# Mutating a nanobody against an MmcQ/YjbR family protein

The target is an MmcQ/YjbR family DNA-binding protein from Gemmatimonadota.

Target sequence: MSAADLPADAGPPADRNALDRVRAICLSLPEAFEQAAWGEPTFRVRKKIFAMHASAGTHHGRGRDGLWCAAPVGVQQMLVRARPDAYFIPPYVGVKGWIGIHIDAVDDAELRGLIIQSYCRIAPRKLQALVED

Starting nanobody, numbered sequentially: QVQLQESGGGLVQAGGSLRLSCAASGSDVKHNYMGWYRQAPGKQREFVAISFDKMYIYAGSVKGRFTISRDNAKNTVYLQMNSLEPEDTAVYYCNVFSDSNEYWGQGTQVTVSA

The predicted pose of the binder on its target:
Amino acid sequence: MSAADLPADAGPPADRNALDRVRAICLSLPEAFEQAAWGEPTFRVRKKIFAMHASAGTHHGRGRDGLWCAAPVGVQQMLVRARPDAYFIPPYVGVKGWIGIHIDAVDDAELRGLIIQSYCRIAPRKLQALVED
Amino acid sequence: QVQLQESGGGLVQAGGSLRLSCAASGSDVKHNYMGWYRQAPGKQREFVAISFDKMYIYAGSVKGRFTISRDNAKNTVYLQMNSLEPEDTAVYYCNVFSDSNEYWGQGTQVTVSA
Repeated sequence: MSAADLPADAGPPADRNALDRVRAICLSLPEAFEQAAWGEPTFRVRKKIFAMHASAGTHHGRGRDGLWCAAPVGVQQMLVRARPDAYFIPPYVGVKGWIGIHIDAVDDAELRGLIIQSYCRIAPRKLQALVED
Repeated sequence: QVQLQESGGGLVQAGGSLRLSCAASGSDVKHNYMGWYRQAPGKQREFVAISFDKMYIYAGSVKGRFTISRDNAKNTVYLQMNSLEPEDTAVYYCNVFSDSNEYWGQGTQVTVSA
């Protein structure tokens, strides 16, 4: 692979394409749609938010793009303990057990799994059955 | 009360494989998540793998070599360890989270010789 096949090292690619990675996964889910709230993309099914993007430039992001997803009871605490480089307690919804994800710290398989499990906690059962693993 | 019993540890040469099992018993254990940690002599316990819902999350040092899986009918979690290295030598503990409590097994020794 030559230097001509890659852009010059313009910095971490996750910063420039983090939202694109999230959109590709979220919008592939049954009846999922994007709607802005508070100046940030949110991803919804049947009017309910299953994922919320937080831009790196906001005080919520503190220099890293984040995604906030619902999580099962206890999982927030375990993920933050196990991988504090990748997981954090998000503002506002953290008290409900939602998990914050530093998007640049997880690969697409892990990101997809986190989004799908959040979607399945929020979406009606008929739509959950349409999700392809 | 949840009781955890690990098995499957032992001595193996580098490059070999082992499969650990952890059977959970006692009160109705929510299978929201189960996981594996390990502790080498003189070191702190470190994360190895977690399973919750359909998610599987691994420590970077074991990713691609270790696979966590579950048998919900037996209330058992497994850790398949391939391409073992001497650095994988540790006591391996499974854990589960139930009703705001964390439960740990007694551990199973894995020793990987050069």

All structures and outcomes here are computed predictions, not laboratory measurements.

## M34W and F97L

Is the M34W/F97L candidate predicted to bind worse than the starting nanobody?

Result: No, it is predicted to bind better. In CDR3, F97 touches only target G74, whereas L97 also reaches target V75 and M78, suggesting that leucine fits this hydrophobic patch. Position 34 makes no lasting contact before or after, but may contribute indirectly. Both mutations enter the parent sequence.

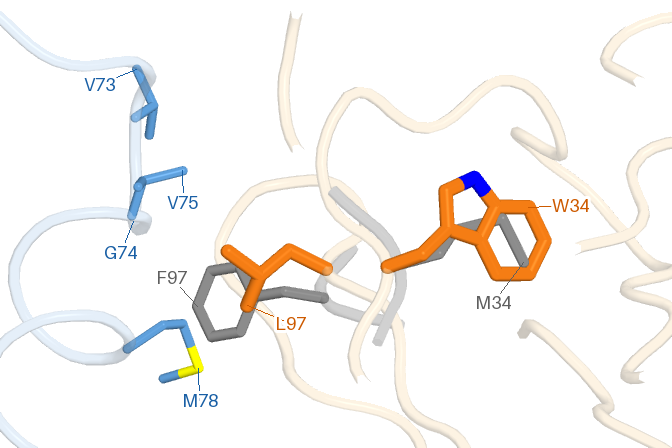
F97L and M34W (old side chains gray, new orange) are shown with target G74, V75 and M78 (blue). Here and below, any dashes link polar atoms that lie close in one sampled model; some don't hold up in repeat predictions, and the text doesn't count them.

## V29S and K54F

What binding outcome is expected from V29S/K54F?

Result: Binding is likely much weaker, so the parent sequence stays. In CDR2, K54F trades a salt bridge with target D133 for packing against target G113, I116 and Q117. Binder D53 also loses its bridge to target R121, while position 29 stays off the interface. The new packing may not repay the lost charge pairs in this background.

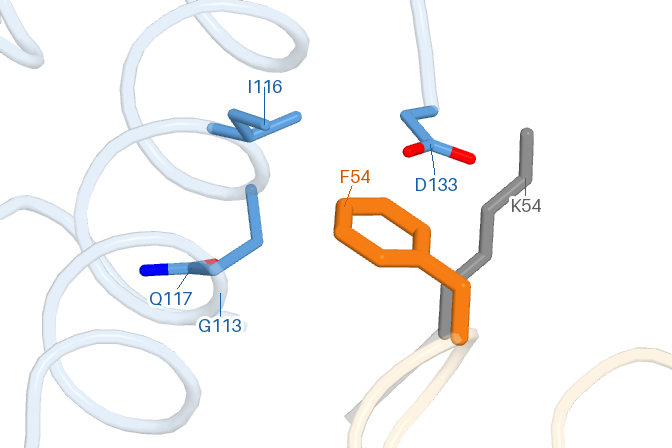
K54F is shown with target G113, I116, Q117 and D133.

## F52L, D53N, L97I and E102G

Is F52L/D53N/L97I/E102G predicted to be affinity-enhancing, affinity-reducing or affinity-neutral?

Result: Strongly affinity-reducing, by prediction. Removing the two binder acids eliminates salt bridges to target R121 and R81. The nanobody docks differently, with residue 52 leaving target P72, V75 and L79 for G113 and L114. No single mutation can be blamed.

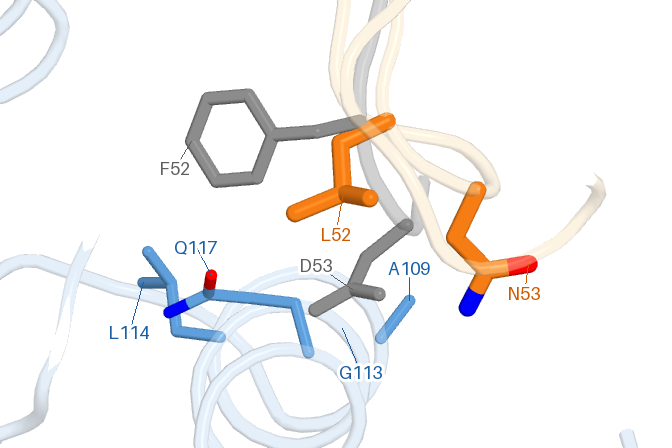
F52L and D53N appear with target G113, L114 and Q117, the old binder overlaid on the new pose.

## I50V, M55I and I57H

Does I50V/M55I/I57H have worse predicted binding than the parent sequence?

Result: Yes, far worse. In the parent, M55 rests against target E110, G113 and L114, and I57 against E110. The candidate has no reliable docking arrangement, so its contacts cannot explain the loss.

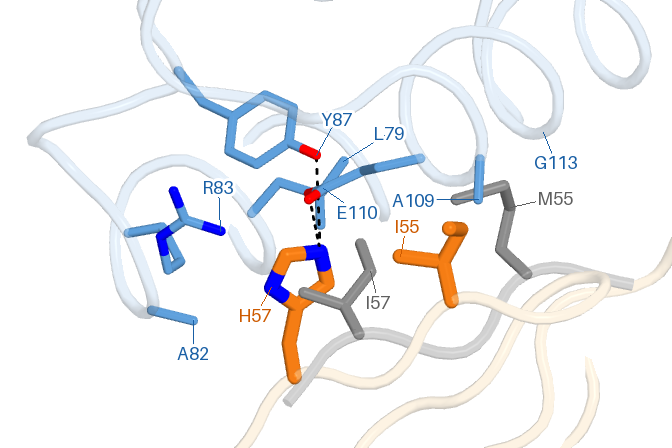
I57H and M55I are shown with target L79, R83, E110 and G113.

## K54F, M55Y and S100G

How is K54F/M55Y/S100G expected to compare with the parent sequence?

Result: Binding is likely improved. F54 lies along the target helix at G113, I116, Q117 and C120. Y55 keeps methionine's contacts and adds packing and a hydrogen bond to target Q117, while position 100 still only grazes target V73. The bridges to target D133 and R121 disappear again, but two adjacent aromatic rings plausibly cover enough helix to compensate. All three mutations are carried forward.

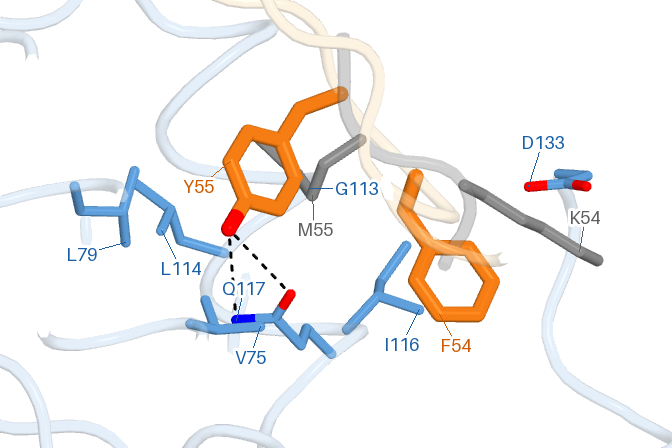
M55Y and K54F are shown with target G113, L114, I116 and Q117.

## I50P, F52L, I57W and N95G

How should the predicted affinity effect of I50P/F52L/I57W/N95G be categorised?

Result: Strongly affinity-reducing in the model. The parent's I50 and F52 both cover target M78, and the candidate cannot be placed with confidence. Proline may distort the strand entering CDR2, though its effect is not isolated.

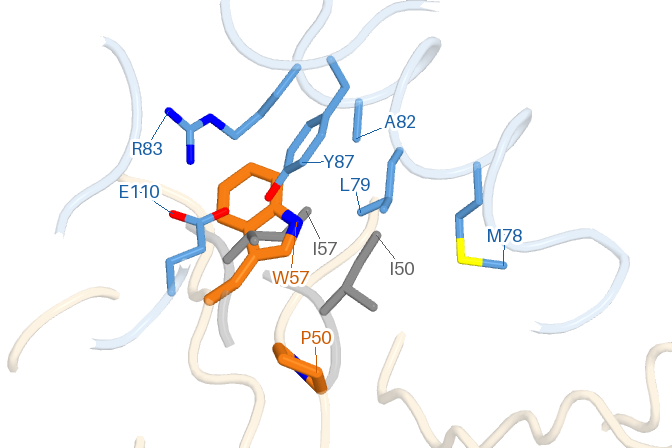
I57W and I50P are shown with target M78, R83 and E110.

## I57V and N101V

Is I57V/N101V predicted to bind worse than the parent sequence?

Result: No, it is predicted to be about equivalent. Binder residue 57 switches from target E110 to R83, and residue 101 stays unengaged. A smaller branched side chain seems tolerable at 57. The parent sequence is unchanged.

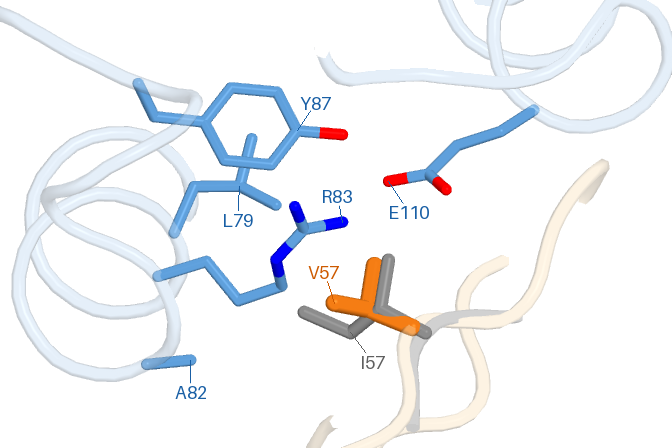
I57V is shown with target R83 and E110.

## Y33T and I57V

What is the expected outcome of Y33T/I57V?

Result: Binding is likely severely impaired. In CDR1, T33 touches target V75 and M78 but loses tyrosine's contact with P72. Binder F52 leaves target M78 and L79, and binder Y37 loses its hydrogen bond to target R81. Since the previous candidate tolerates I57V, losing the tyrosine is the likelier cause.

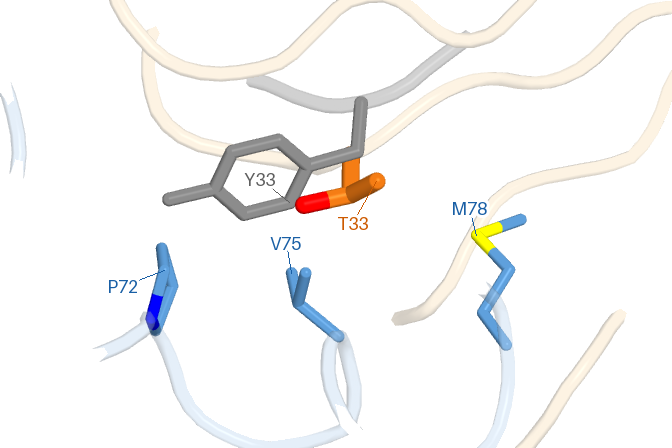
Y33T is shown with target P72, V75 and M78.

## Y33D, Y55R and I57P

Does Y33D/Y55R/I57P enhance, reduce or preserve predicted affinity?

Result: It greatly reduces predicted affinity. No dependable pose emerges. Charges replace rings that cover target P72, V75 and L114, probably a poor match for these nonpolar residues, and proline may strain CDR2.

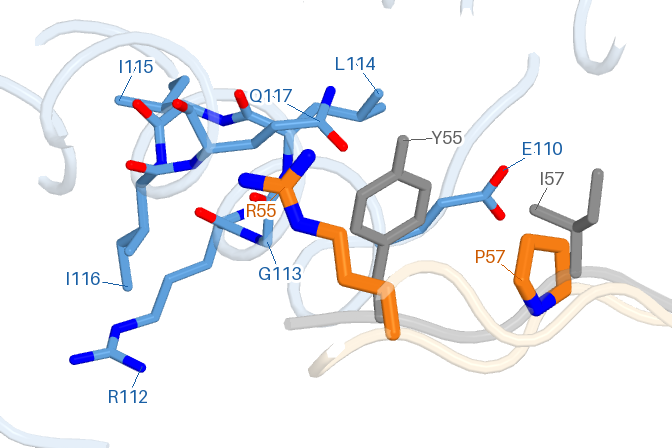
Y55R and I57P, overlaid on the earlier pose, appear with target E110, L114 and Q117.

## F52Y, I57P and L97F

Is F52Y/I57P/L97F modelled as a worse binder than the parent sequence?

Result: Yes, it is modelled as much worse. The parent's F52 and L97 both meet target V75 and M78. Extra bulk there, or proline's backbone constraint, could interfere, but the candidate's placement is too uncertain to tell.

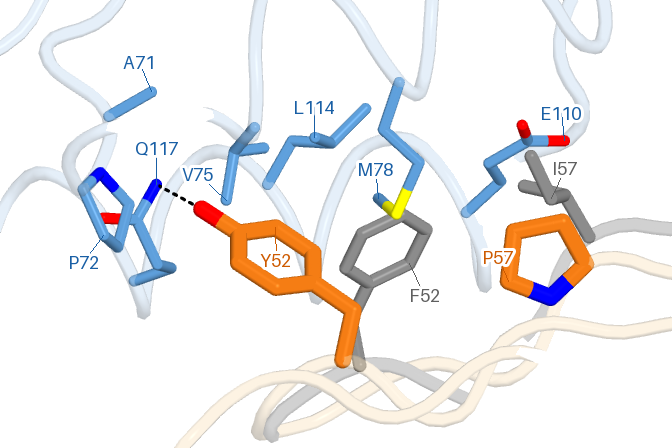
F52Y and I57P are shown with target V75, M78 and E110.

## V29S, F52A, I57V and E102L

What change in binding is expected from V29S/F52A/I57V/E102L?

Result: Binding is likely improved. A52 gives up packing on target V75, M78 and L79, while binder Y33 gains packing and a hydrogen bond with target Q117. Removing one ring may let another settle closer. V57 meets target R83, and S29 stays off the interface. The gain comes despite losing both the E102 salt bridge and the Y37 hydrogen bond to target R81. All four mutations join the parent sequence, with none individually credited.

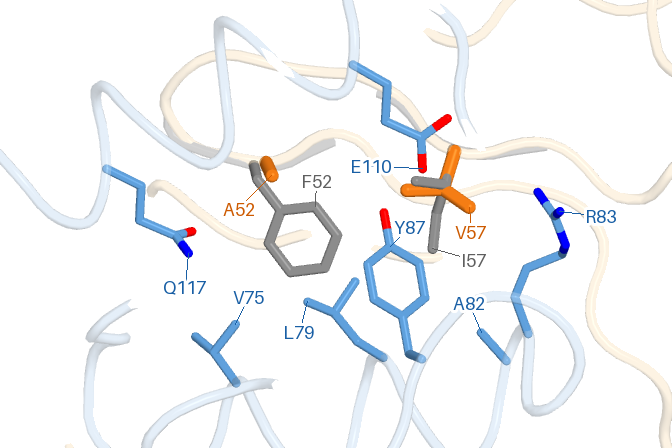
I57V and F52A are shown with target V75, L79, R83 and Q117.

## F54V and Y55W

Which predicted affinity category fits F54V/Y55W?

Result: It is predicted to be strongly affinity-reducing. V54 keeps target G113 but no longer reaches I116 or Q117. W55 retains most of tyrosine's packing but loses target Q117, including the hydrogen bond. A looser hold around that glutamine probably matters.

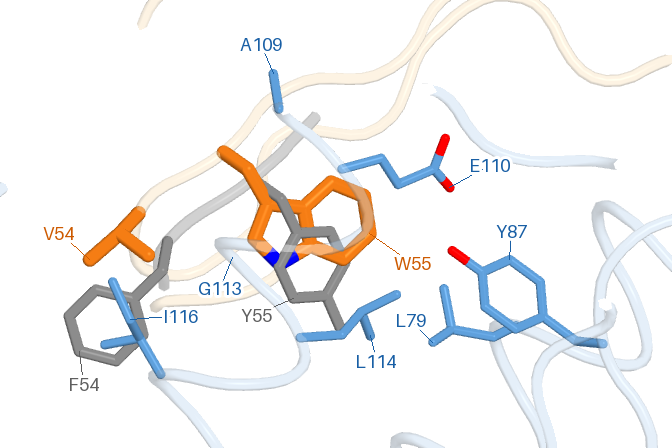
Y55W and F54V are shown with target L79, G113, L114 and I116.

## G35L, Y55R, Y58F and N95D

Is G35L/Y55R/Y58F/N95D expected to bind worse than the parent sequence?

Result: Yes, far weaker binding is expected. The pose shifts, and R55 exchanges tyrosine's broad packing for a salt bridge to target D133. L35 and D95 reach target M78, and D95 pairs with target R81, but binder I50 loses M78. New charge pairs apparently cannot replace the lost fit.

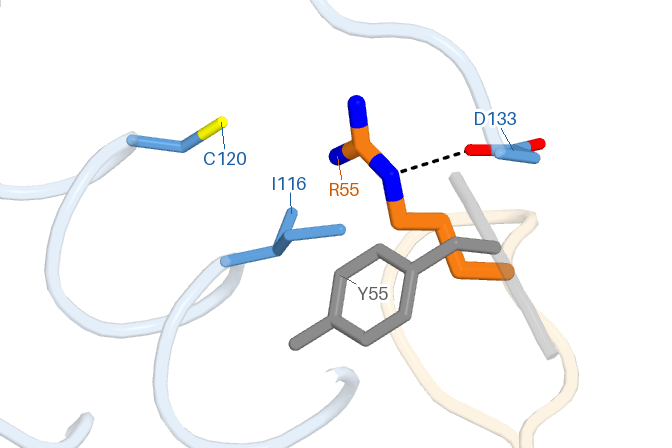
Y55R appears with target I116, C120 and D133, the old binder overlaid on the new pose.

## Y33F, Y56I and L97D

How is Y33F/Y56I/L97D expected to fare?

Result: Binding is likely greatly impaired. Lacking a hydroxyl, F33 loses the hydrogen bond to target Q117, and it also leaves P72. D97 abandons target G74 and V75, a nonpolar surface ill suited to a carboxylate. Either loss could be responsible, while binder residue 56 still only brushes target E110.

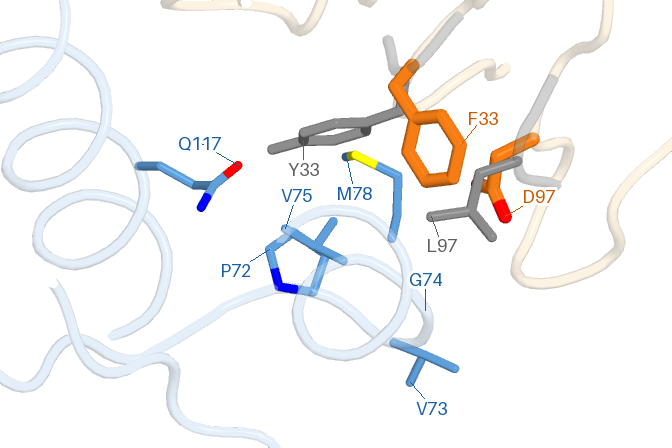
Y33F and L97D are shown with target P72, G74, V75 and Q117.

## Y55D and Y56W

Is the computed effect of Y55D/Y56W affinity-enhancing, affinity-reducing or affinity-neutral?

Result: The computed effect is strongly affinity-reducing. The nanobody adopts another pose, where D55 touches target P72 and pairs with R121, and W56 has no stable partner. Again, a charge at 55 seems a poor substitute for tyrosine.

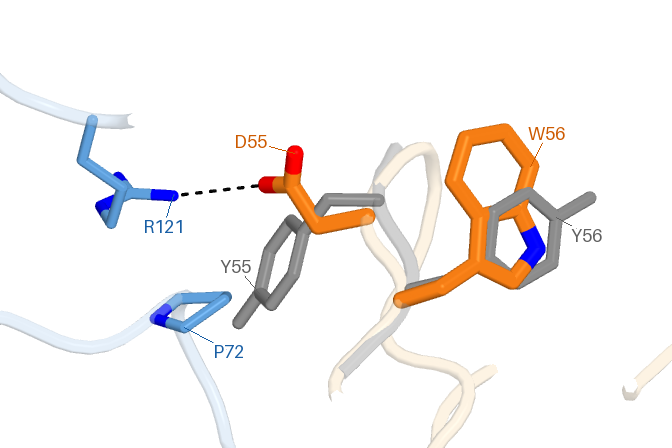
Y55D and Y56W appear with target P72 and R121, the old binder overlaid on the new pose.

## F54A, Y56V, Y58F and G100L

Is F54A/Y56V/Y58F/G100L predicted to bind worse than the parent sequence?

Result: Yes, it is predicted to bind far worse. A54 merely skims target Q117, where phenylalanine covers G113, I116 and Q117. In the altered pose, V56 and L100 form backbone hydrogen bonds to target Q117 and R81 respectively, apparently without compensating.

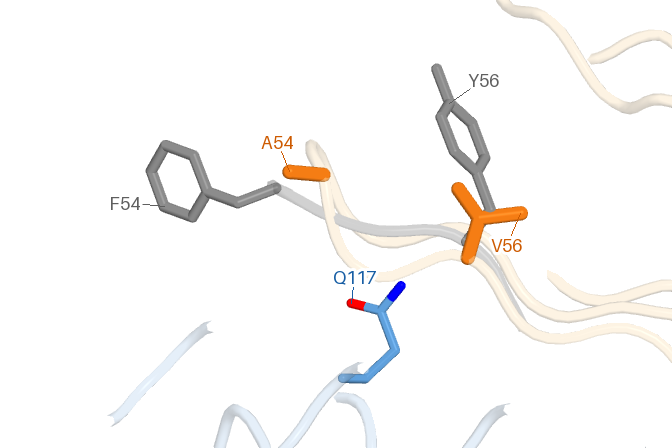
F54A and Y56V appear with target Q117, the old binder overlaid on the new pose.

## H31K and Y56P

What binding outcome is expected from H31K/Y56P?

Result: Binding is likely much weaker. The contacts explain little, since binder residue 31 has no steady partner and Y56 only grazes target E110. Proline might distort the backbone that positions binder F54 and Y55.

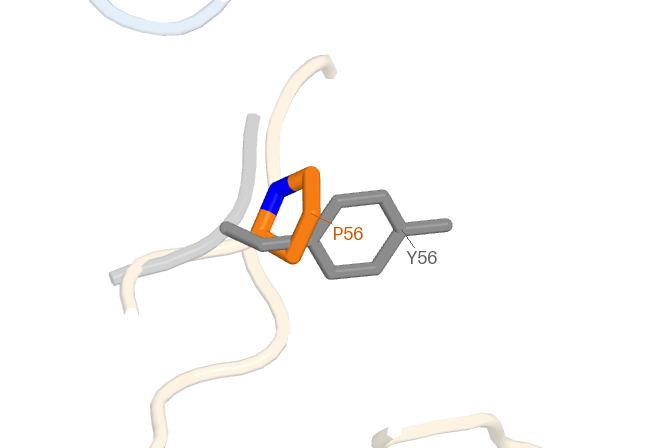
Y56P is shown, with no target residue near enough to draw.

## What this target wants from a binder

The best design carries V29S, M34W, F52A, K54F, M55Y, I57V, F97L, S100G and E102L. It is predicted to bind far better than the starting nanobody, with a confidently modelled interface.

Final sequence: QVQLQESGGGLVQAGGSLRLSCAASGSDSKHNYWGWYRQAPGKQREFVAISADFYYVYAGSVKGRFTISRDNAKNTVYLQMNSLEPEDTAVYYCNVLSDGNLYWGQGTQVTVSA

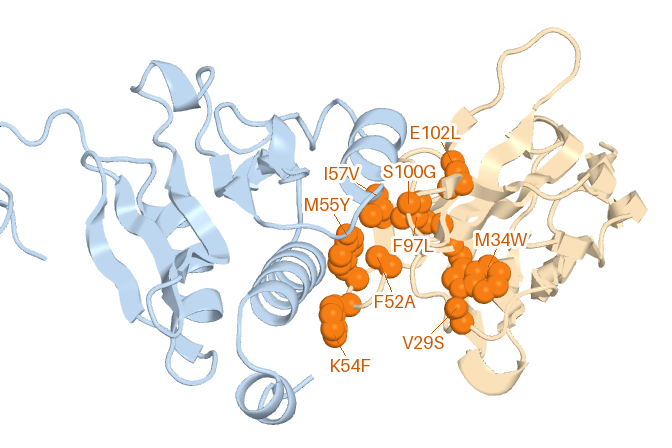
The final complex shows the target in pale blue, the binder in pale orange and the mutated side chains as orange spheres.

The predictions favor aromatic side chains around target Q117. Binder Y33 and Y55 both hydrogen-bond to it while covering nearby hydrophobic residues, and F54 lies against target G113, I116 and Q117. With these rings present, a small residue at binder position 52 appears suitable.

They also favor nonpolar support, with binder L97 on target G74 and V75, I50 on target M78, and F47 and V57 at target R83. Binder K63 retains a salt bridge to target D107, though no candidate tests it.

The predictions disfavor candidates that shrink binder residues 33 or 54, put charges at 33, 55 or 97, or introduce proline at 50, 56 or 57, although these changes all come with other mutations. Salt bridges to target R81, R121 and D133 appear dispensable when the aromatic packing and tyrosine hydrogen bonds are in place.